The target is a bacterial Knr4/Smi1-like domain-containing protein.

Target sequence: MPTPMSSLLEEVSRDHFPRPPATPEEIEEFEHRVGWPLDPDLRAFYLHCNGAELIKRLPNTPYRVLPLSKIVRARVAIYGEDDDQWGPASVYALCDVQDGNYVLVDVARQENDRYPLIDGYHEAWPDPKYCGSVANSFSEFLEQVLRTRRNLYWLGE

Starting binder sequence: SDDDDEDVDPNSEEGKAMRKEIEETIEKIKEFVKENGMDEKETLKIVDAKRKTTNNPAELLFAVESRRTRIRYIQRLQ

Co-folded model of the target and the binder:
């Protein structure tokens, strides 16, 4: 049984470094800017905190889930240009993993009304051979981060 | 990326200590790169970019260690 989003968010507040919540107005402004709605997991997350640093321990660099204002298309985050040659317009940088790469959200696809997350490896983006699946939803991603407490968990040991 | 740079006087004792710690970390990074067969030029580009957003030496080393993990994963895909 997947862990409820409410339980994951409680853990974020207890053990991690959430930013203050986004207001409904900030969410509306974001959705207007990007042209896609937050899915239910993302909406719950941003109403709880407008970004968070997860698994922060010295000397470790955290997962930095971005505030709404910092979410831009993957091609912009990686290449600095909003051009189709650098990847699809439907993929956005969601989490900075602090090594030059990102966890991305693909809003052109959905399973159970949730956007999948994919690996934004900057040296290969958008080649799907090297930029594979991170999670089928944001709640799955958040659960894996909190459960494993391991950086880059989708890459194996 | 959030810009954490404060206006620390680079010639103060605090500024000198920060510079020394970063230099020591860069030497550790060069050793790590050599031990792991990584490309020094490419790795130092990542470090330089990261230094624009953080002055925490531990974050620099972590970024390099994460790169090693990713390279090993990519090699397994080959």
């Amino acid at each position: 049984m997947p862990t409820p989003m409410s339980s994951l968010l409680e853990e974020v507040s207890r053990d991690h470094f959430p930013r203050p919540p986004a207001t409904p107005e900030e969410i509306e402004e974001f959705e207007h800017r990007v042209g896609w709605p937050l899915d239910p997991d993302l909406r719950a997350f941003y109403l709880h905190c407008n970004g968070a640093e997860l698994i922060k321990r010295l000397p470790n660099t955290p997962y930095r889930v971005l505030p709404l204002s910092k979410i831009v298309r993957a091609r912009v985050a990686i290449y600095g240009e909003d051009d189709d040659q650098w990847g699809p317009a439907s993929v956005y940088a969601l989490c900075d993993v602090q090594d030059g790469n990102y966890v991305l959200v693909d809003v052109a696809r959905q399973e159970n009304d949730r956007y999948p997350l994919i690996d934004g490896y900057h040296e290969a983006w958008p080649d799907p051979k090297y930029c594979g699946s991170v999670a089928n939803s944001f709640s799955e991603f958040l659960e894996q981060v909190l459960r494993t407490r391991r950086n880059l968990y989708w890459l194996g040991e | 990326s959030d810009d954490d740079d404060e206006d620390v006087d680079p010639n103060s004792e605090e500024g000198k200590a920060m510079r020394k710690e970063i230099e020591e970390t860069i030497e550790k990074i060069k050793e790590f790169v050599k031990e792991n067969g990584m490309d020094e030029k490419e790795t130092l580009k990542i470090v330089d970019a990261k230094r624009k957003t953080t002055n925490n030496p531990a974050e620099l080393l972590f970024a390099v260690e994460s790169r090693r993990t990713r390279i090993r994963y990519i090699q397994r895909l080959q």

All structures and binding outcomes here are computed predictions, and none has been checked by experiment.

## Round 1: Ile46Pro

Modeling suggests that, with Ile46Pro in its second helix, the binder loses affinity for the target. Neither the starting binder nor this variant can be placed reliably on the target, so contacts cannot explain the difference. Proline lacks the backbone NH that helical hydrogen bonding needs, and it may disturb the fold. The starting design remains the parent sequence, the one on which the next replacement is made.

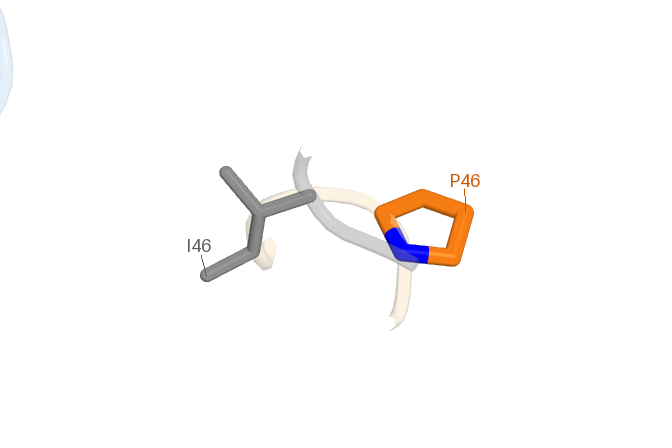
Ile46Pro with the old binder laid onto the new pose, the old side chain gray and the new one orange; target residues, blue in close-ups, are too distant to be drawn. Here and below, any dashes link polar atoms that lie close in one sampled model; a bond that most other predictions lack is treated as absent in the text.

## Round 2: Thr69Arg

Introducing Thr69Arg in the third helix is predicted to raise binding to the target. The binder, previously without a dependable placement, now takes up a defined one. Its Arg69 hydrogen-bonds to the backbone of target Asn151, Leu152 and Gly156 and rests against Leu152. Arginine's long reach and hydrogen-bond donors suit exposed backbone carbonyls, apparently well enough to offset the nearby positive charge of target Arg150. Thr69Arg joins the parent sequence.

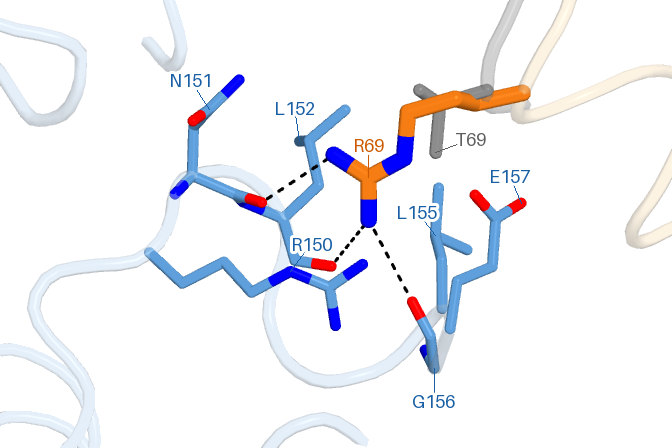
Thr69Arg with target Arg150, Asn151, Leu152 and Gly156.

## Round 3: Glu42Leu

Here Glu42Leu, in the second helix, lowers predicted binding. Binder Glu42 has no consistent contact with the target, yet the leucine variant no longer docks reliably. The contacts do not explain this, and glutamate stays.

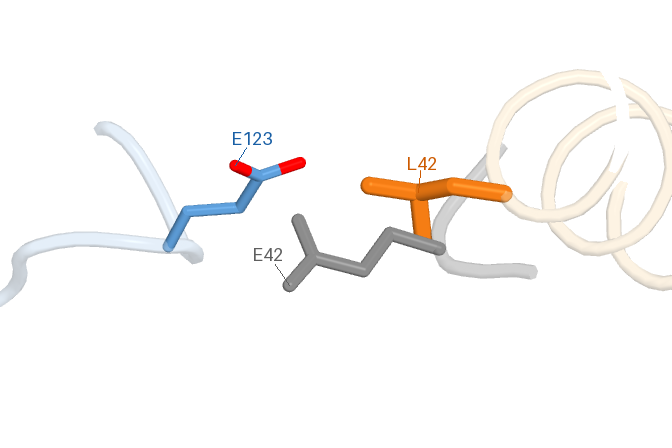
Glu42Leu with target Glu123.

## Round 4: Phe62Asn

According to the prediction, the Phe62Asn variant binds the target worse than the parent sequence. Phe62, on the binder's third helix, lies against target Gln98, Asp99 and Asn151, whereas the variant has no clear placement. Polar residues also offer surface to pack against, and a broad ring probably covers it better than a small amide does. Phe62 is kept.

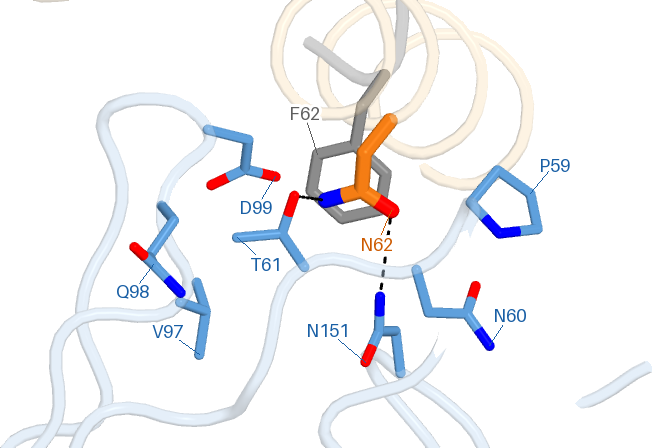
Phe62Asn with target Thr61, Gln98, Asp99 and Asn151.

## Round 5: Arg69Tyr

Modeling suggests that, with Arg69Tyr, the binder loses a great deal of affinity. Arginine's hydrogen bonds to the backbone of target Asn151, Leu152 and Gly156 give way to an uncertain docking. Tyrosine is large, but a single hydroxyl on a rigid ring is unlikely to reproduce that network. The parent sequence is unchanged.

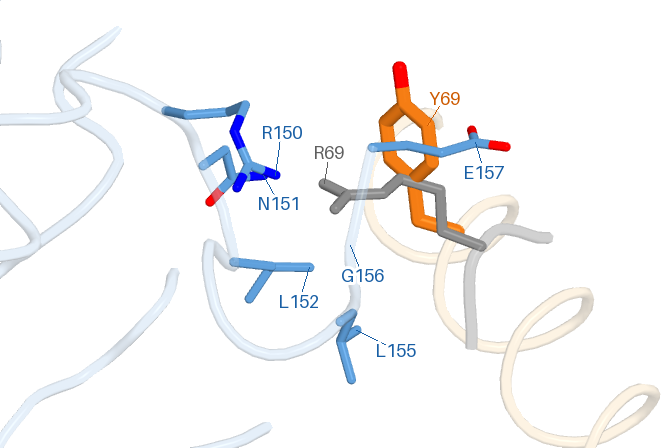
Arg69Tyr beside target Asn151, Leu152, Leu155 and Gly156.

## Round 6: Arg69Pro

Introducing Arg69Pro is expected to lower binding sharply. No reliable complex emerges. Proline has no donor to offer the target backbone that arginine engages, and it may also kink the binder's third helix. This round cannot separate those effects, and Arg69 stays.

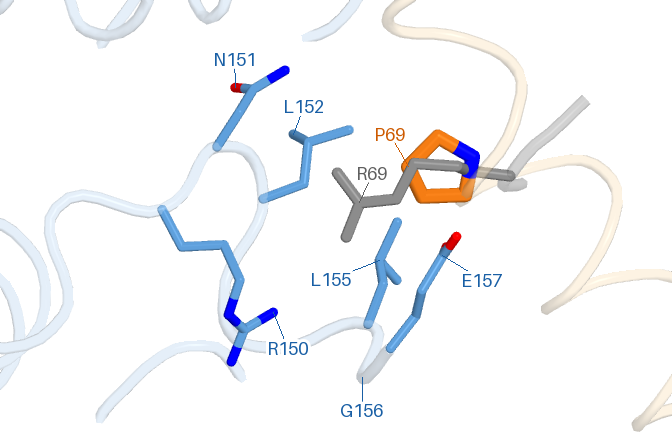
Arg69Pro with target Arg150, Asn151, Leu152 and Gly156.

## Round 7: Arg70Ile

Here Arg70Ile, one position further along the third helix, greatly lowers predicted binding. Binder Arg70 forms salt bridges with target Asp99 and Asp119 while lying against Asn101 and Tyr121. With isoleucine, the model cannot settle on a placement. A short, branched hydrocarbon presumably leaves those aspartates without a charged partner, and the replacement is dropped.

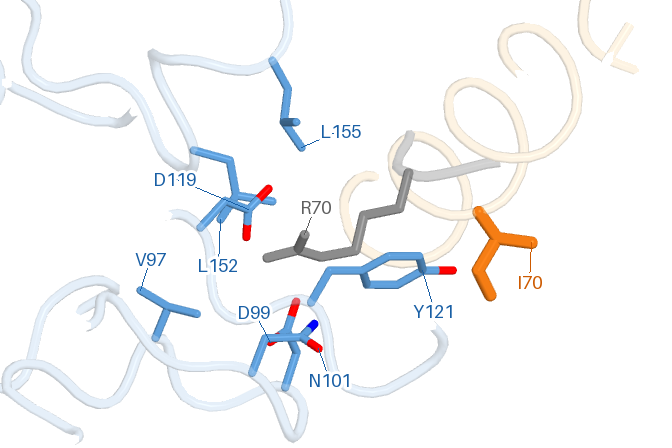
Arg70Ile with target Asp99, Asn101, Asp119 and Tyr121.

## Round 8: Arg69Val

According to the prediction, the Arg69Val variant binds worse than the parent sequence. Valine's side chain cannot hydrogen-bond to the backbone around target Leu152, and the docking again becomes uncertain. The loss is smaller than with tyrosine or proline, for reasons the contacts do not reveal. Arginine is retained.

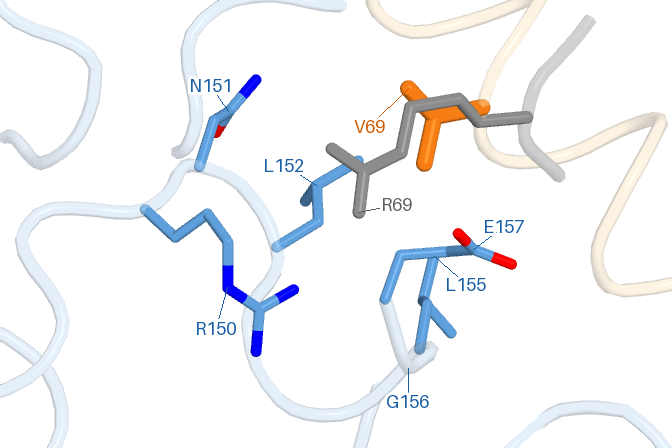
Arg69Val beside target Asn151, Leu152 and Gly156.

## Round 9: Phe62Asp, Arg70Ile and Tyr73Ile

Modeling suggests that, with Phe62Asp, Arg70Ile and Tyr73Ile together, the binder loses much of its affinity. In the parent's third helix, Phe62 covers target Gln98, Asp99 and Asn151, Arg70 pairs with target Asp99 and Asp119, and Tyr73 leans on target Leu155. The variant has no trustworthy placement and is set aside. Arg70Ile is very costly alone and could account for the result, so we learn little about its companions.

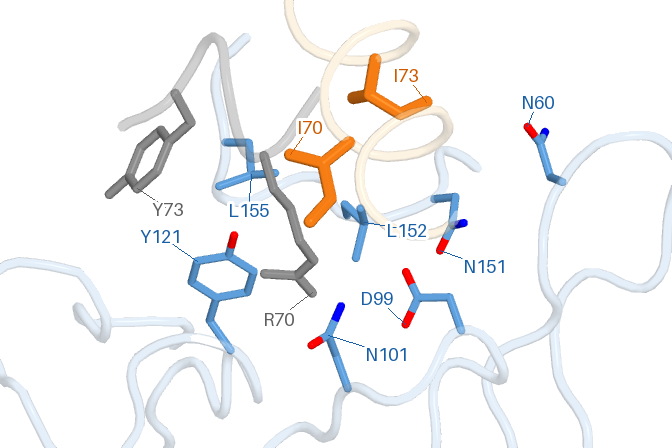
Arg70Ile and Tyr73Ile with target Asp99, Asn101, Tyr121 and Leu155.

## Round 10: Arg70Ala

Introducing Arg70Ala is predicted to lower binding substantially. Alanine cannot make the salt bridges to target Asp99 and Asp119, and the binder is left without a defined position. Because alanine is small and comfortable in helices, the loss points to missing arginine interactions more than to a clash or a damaged helix. Arg70 stays.

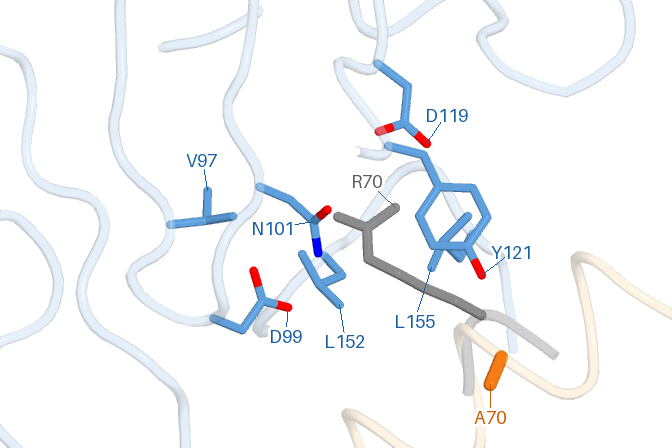
Arg70Ala with target Asp99, Asp119 and Tyr121.

## Round 11: Arg70Asn

Here Arg70Asn strongly lowers modelled binding. Asparagine can form hydrogen bonds, but it is neutral and much shorter than arginine, and the variant does not dock convincingly. Polarity alone seems insufficient for target Asp99 and Asp119. The parent sequence stands.

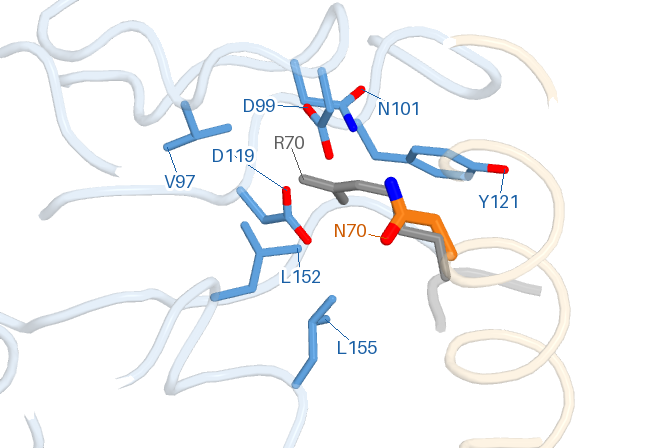
Arg70Asn beside target Asp99, Asn101 and Asp119.

## Round 12: Arg67Gly

According to the prediction, the Arg67Gly variant binds far worse than the parent sequence. Binder Arg67, about one helical turn before Arg70, forms a salt bridge with target Glu123; with glycine, no dependable complex appears. Glycine both removes the charge and tends to loosen helices, so either effect could contribute. Arg67 is kept.

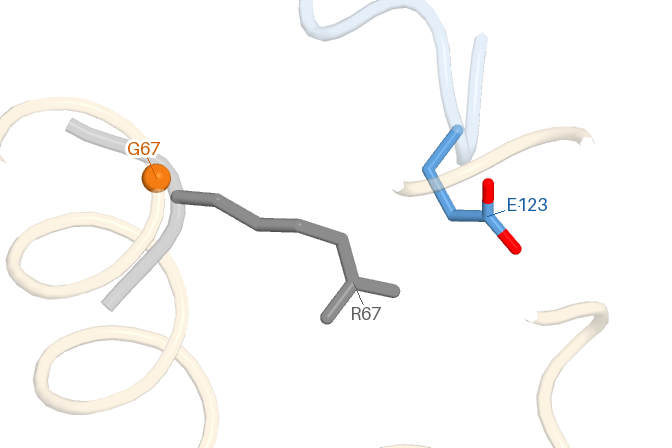
Arg67Gly with target Glu123.

## Round 13: Phe62Arg

Modeling suggests that, with Phe62Arg, the binder loses affinity. A positive charge might seem suited to target Asp99, but the ring's packing against Gln98, Asp99 and Asn151 gives way to an unresolved placement. Together with Phe62Asn, this suggests that the position benefits from an aromatic or hydrophobic surface. Phenylalanine remains.

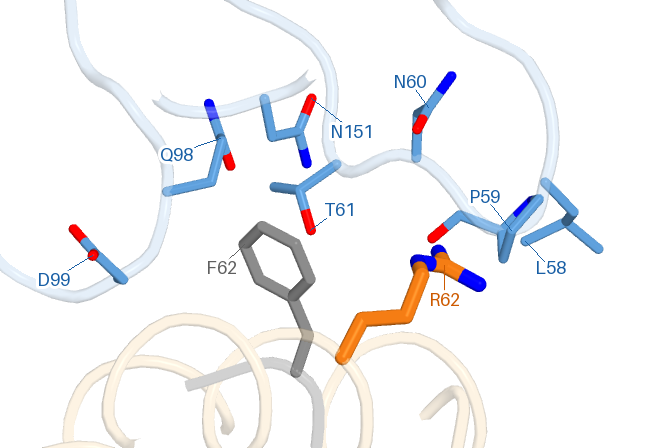
Phe62Arg with target Pro59, Thr61, Gln98, Asp99 and Asn151.

## Round 14: Arg70Glu

Introducing Arg70Glu is expected to lower binding severely. In the parent's arrangement, glutamate would face target Asp99 and Asp119, turning attraction into repulsion, and the variant finds no reliable alternative. Since the neutral replacements also fare very poorly, losing the long cationic side chain is the likeliest shared cause. Arg70 is retained.

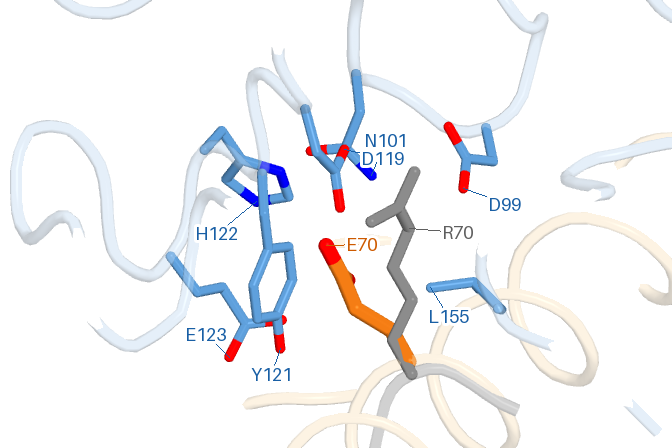
Arg70Glu, with the variant laid onto the earlier design's pose, beside target Asp99, Asp119, Tyr121 and Glu123.

## Round 15: Ser66Met

Here Ser66Met, in the third helix, greatly raises predicted binding. Binder Ser66 touches and hydrogen-bonds to target Asp99, whereas methionine packs against target Leu152. A flexible nonpolar side chain meeting a leucine plausibly gains more than the small polar contact provides.

Other contacts adjust too and may contribute. Binder Lys50 moves its hydrogen bond from the backbone of target Gln98 to target Thr61, and binder Glu59 comes to rest on target Leu58. Binder Phe62 leaves target Gln98 and Asp99 and picks up target Pro59. Ser66Met joins Thr69Arg in the parent sequence.

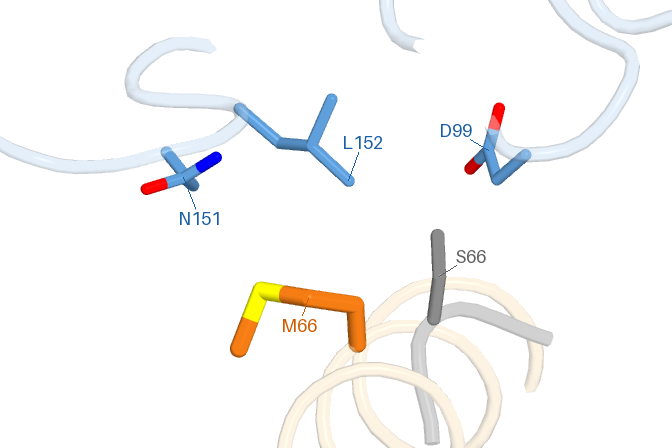
Ser66Met with target Asp99, Asn151 and Leu152.

## Round 16: Glu59Asp

According to the prediction, the Glu59Asp variant binds far worse than the parent sequence. Glu59, in the binder's third helix, lies against target Leu58, while aspartate only grazes target Leu58 and Pro59. The charge is unchanged, so shorter reach or aspartate's lower helix propensity may be responsible. Even a conservative replacement can be costly, and Glu59 stays.

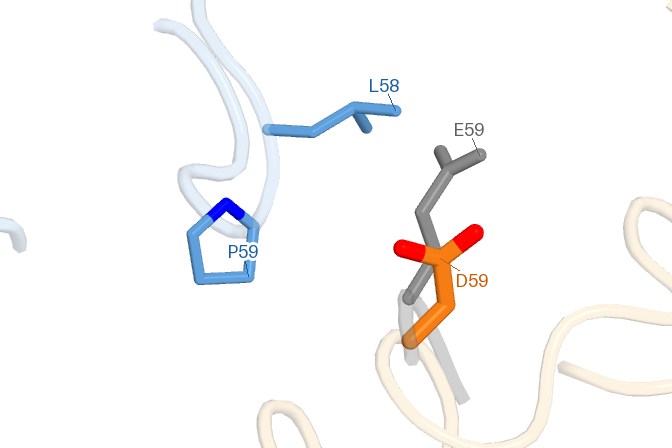
Glu59Asp with target Leu58 and Pro59.

## Round 17: Ala63Val, Tyr73Lys and Ile74Met

Modeling suggests that, with Ala63Val, Tyr73Lys and Ile74Met together in the third helix, the binder gains affinity. Ala63 has no persistent target contact, and valine only brushes target Gln98 and Asp99. Lys73 keeps the tyrosine's contact with target Leu155 and adds a hydrogen bond to the backbone of target Trp154, as suits a hydrocarbon stem tipped with an amine. Met74, like isoleucine before it, sits against target Tyr121 and Tyr130.

Elsewhere, binder Lys50 returns from target Thr61 to the Gln98 backbone, and binder Phe62 and Met66 gain contact with target Asp99. Binder Glu59 and Phe62 let go of target Leu58 and Pro59, respectively. The new bond from Lys73 is a tempting explanation, but none of these replacements is tested alone, so the credit belongs to the set. All three enter the parent sequence.

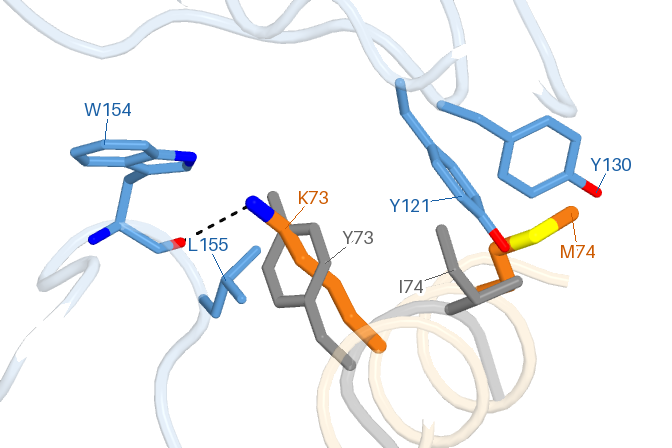
Ile74Met and Tyr73Lys with target Tyr121, Tyr130, Trp154 and Leu155.

## Round 18: Arg69Asp

Introducing Arg69Asp is predicted to lower binding. Binder Arg69 lies against target Arg150 and Leu155 and bonds to the backbone of Asn151, Leu152 and Gly156. Aspartate removes the like-charge pairing with Arg150 but makes no lasting target contact of its own.

The binder also shifts. Its Lys73 loses the bond to target Trp154, its Phe62 leaves target Asp99, and its Glu42 approaches the similarly charged target Glu123. Binder Lys50 trades the backbone of target Gln98 for that residue's side chain, and binder Glu59 meets target Pro59. Arginine's backbone hydrogen bonds appear to matter more than relief from repulsion, and Arg69 is kept.

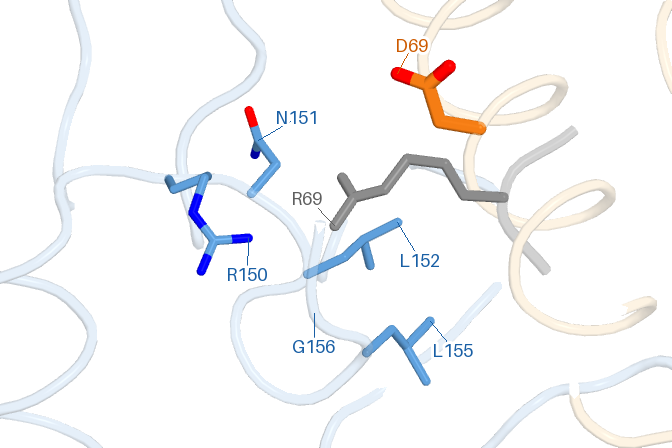
Arg69Asp with target Arg150, Asn151, Leu152, Leu155 and Gly156.

## What this target wants from a binder

The best design comes from round 17 and carries Ala63Val, Ser66Met, Thr69Arg, Tyr73Lys and Ile74Met. It is predicted to bind far better than the starting design, with a confidently modelled interface.

Final binder sequence: SDDDDEDVDPNSEEGKAMRKEIEETIEKIKEFVKENGMDEKETLKIVDAKRKTTNNPAELLFVVEMRRRRIRKMQRLQ

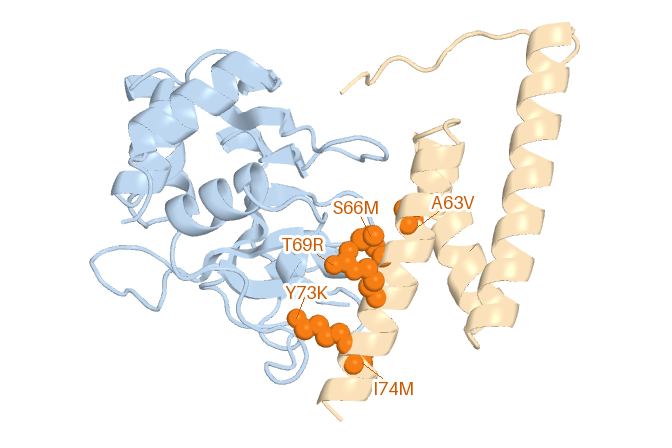
The whole final complex, with the target pale blue, the binder pale orange and the side chains that differ from the start as orange spheres.

The predictions favor an interface carried mainly by the binder's third helix, with arginines doing distinct jobs. Arg70 pairs with target Asp99 and Asp119, Arg67 pairs with target Glu123, and Arg69 donates hydrogen bonds to the target backbone at Asn151, Leu152 and Gly156.

Beside these, they favor nonpolar packing: a ring at binder position 62 against target Thr61, Asp99 and Asn151, and methionine at 66 against target Leu152 and Asp99. Val63, Lys73 and Met74 are supported as a group, with the lysine reaching the target Trp154 backbone and the methionine covering target Tyr121 and Tyr130. Binder Lys50 and Arg76 bond to the backbone of target Gln98 and Leu155, respectively, and binder Leu77 touches target Tyr130, though their importance is untested.

The predictions disfavor neutral or acidic substitutes at binder positions 69 and 70, glycine at 67, polar side chains at 62 and proline within the helices. They also favor keeping Glu42 and Glu59, although neither makes a steady contact in the final complex. Above all, they caution against choosing a side chain from the nearest target charge alone: position 69 does best with arginine, even with target Arg150 beside it.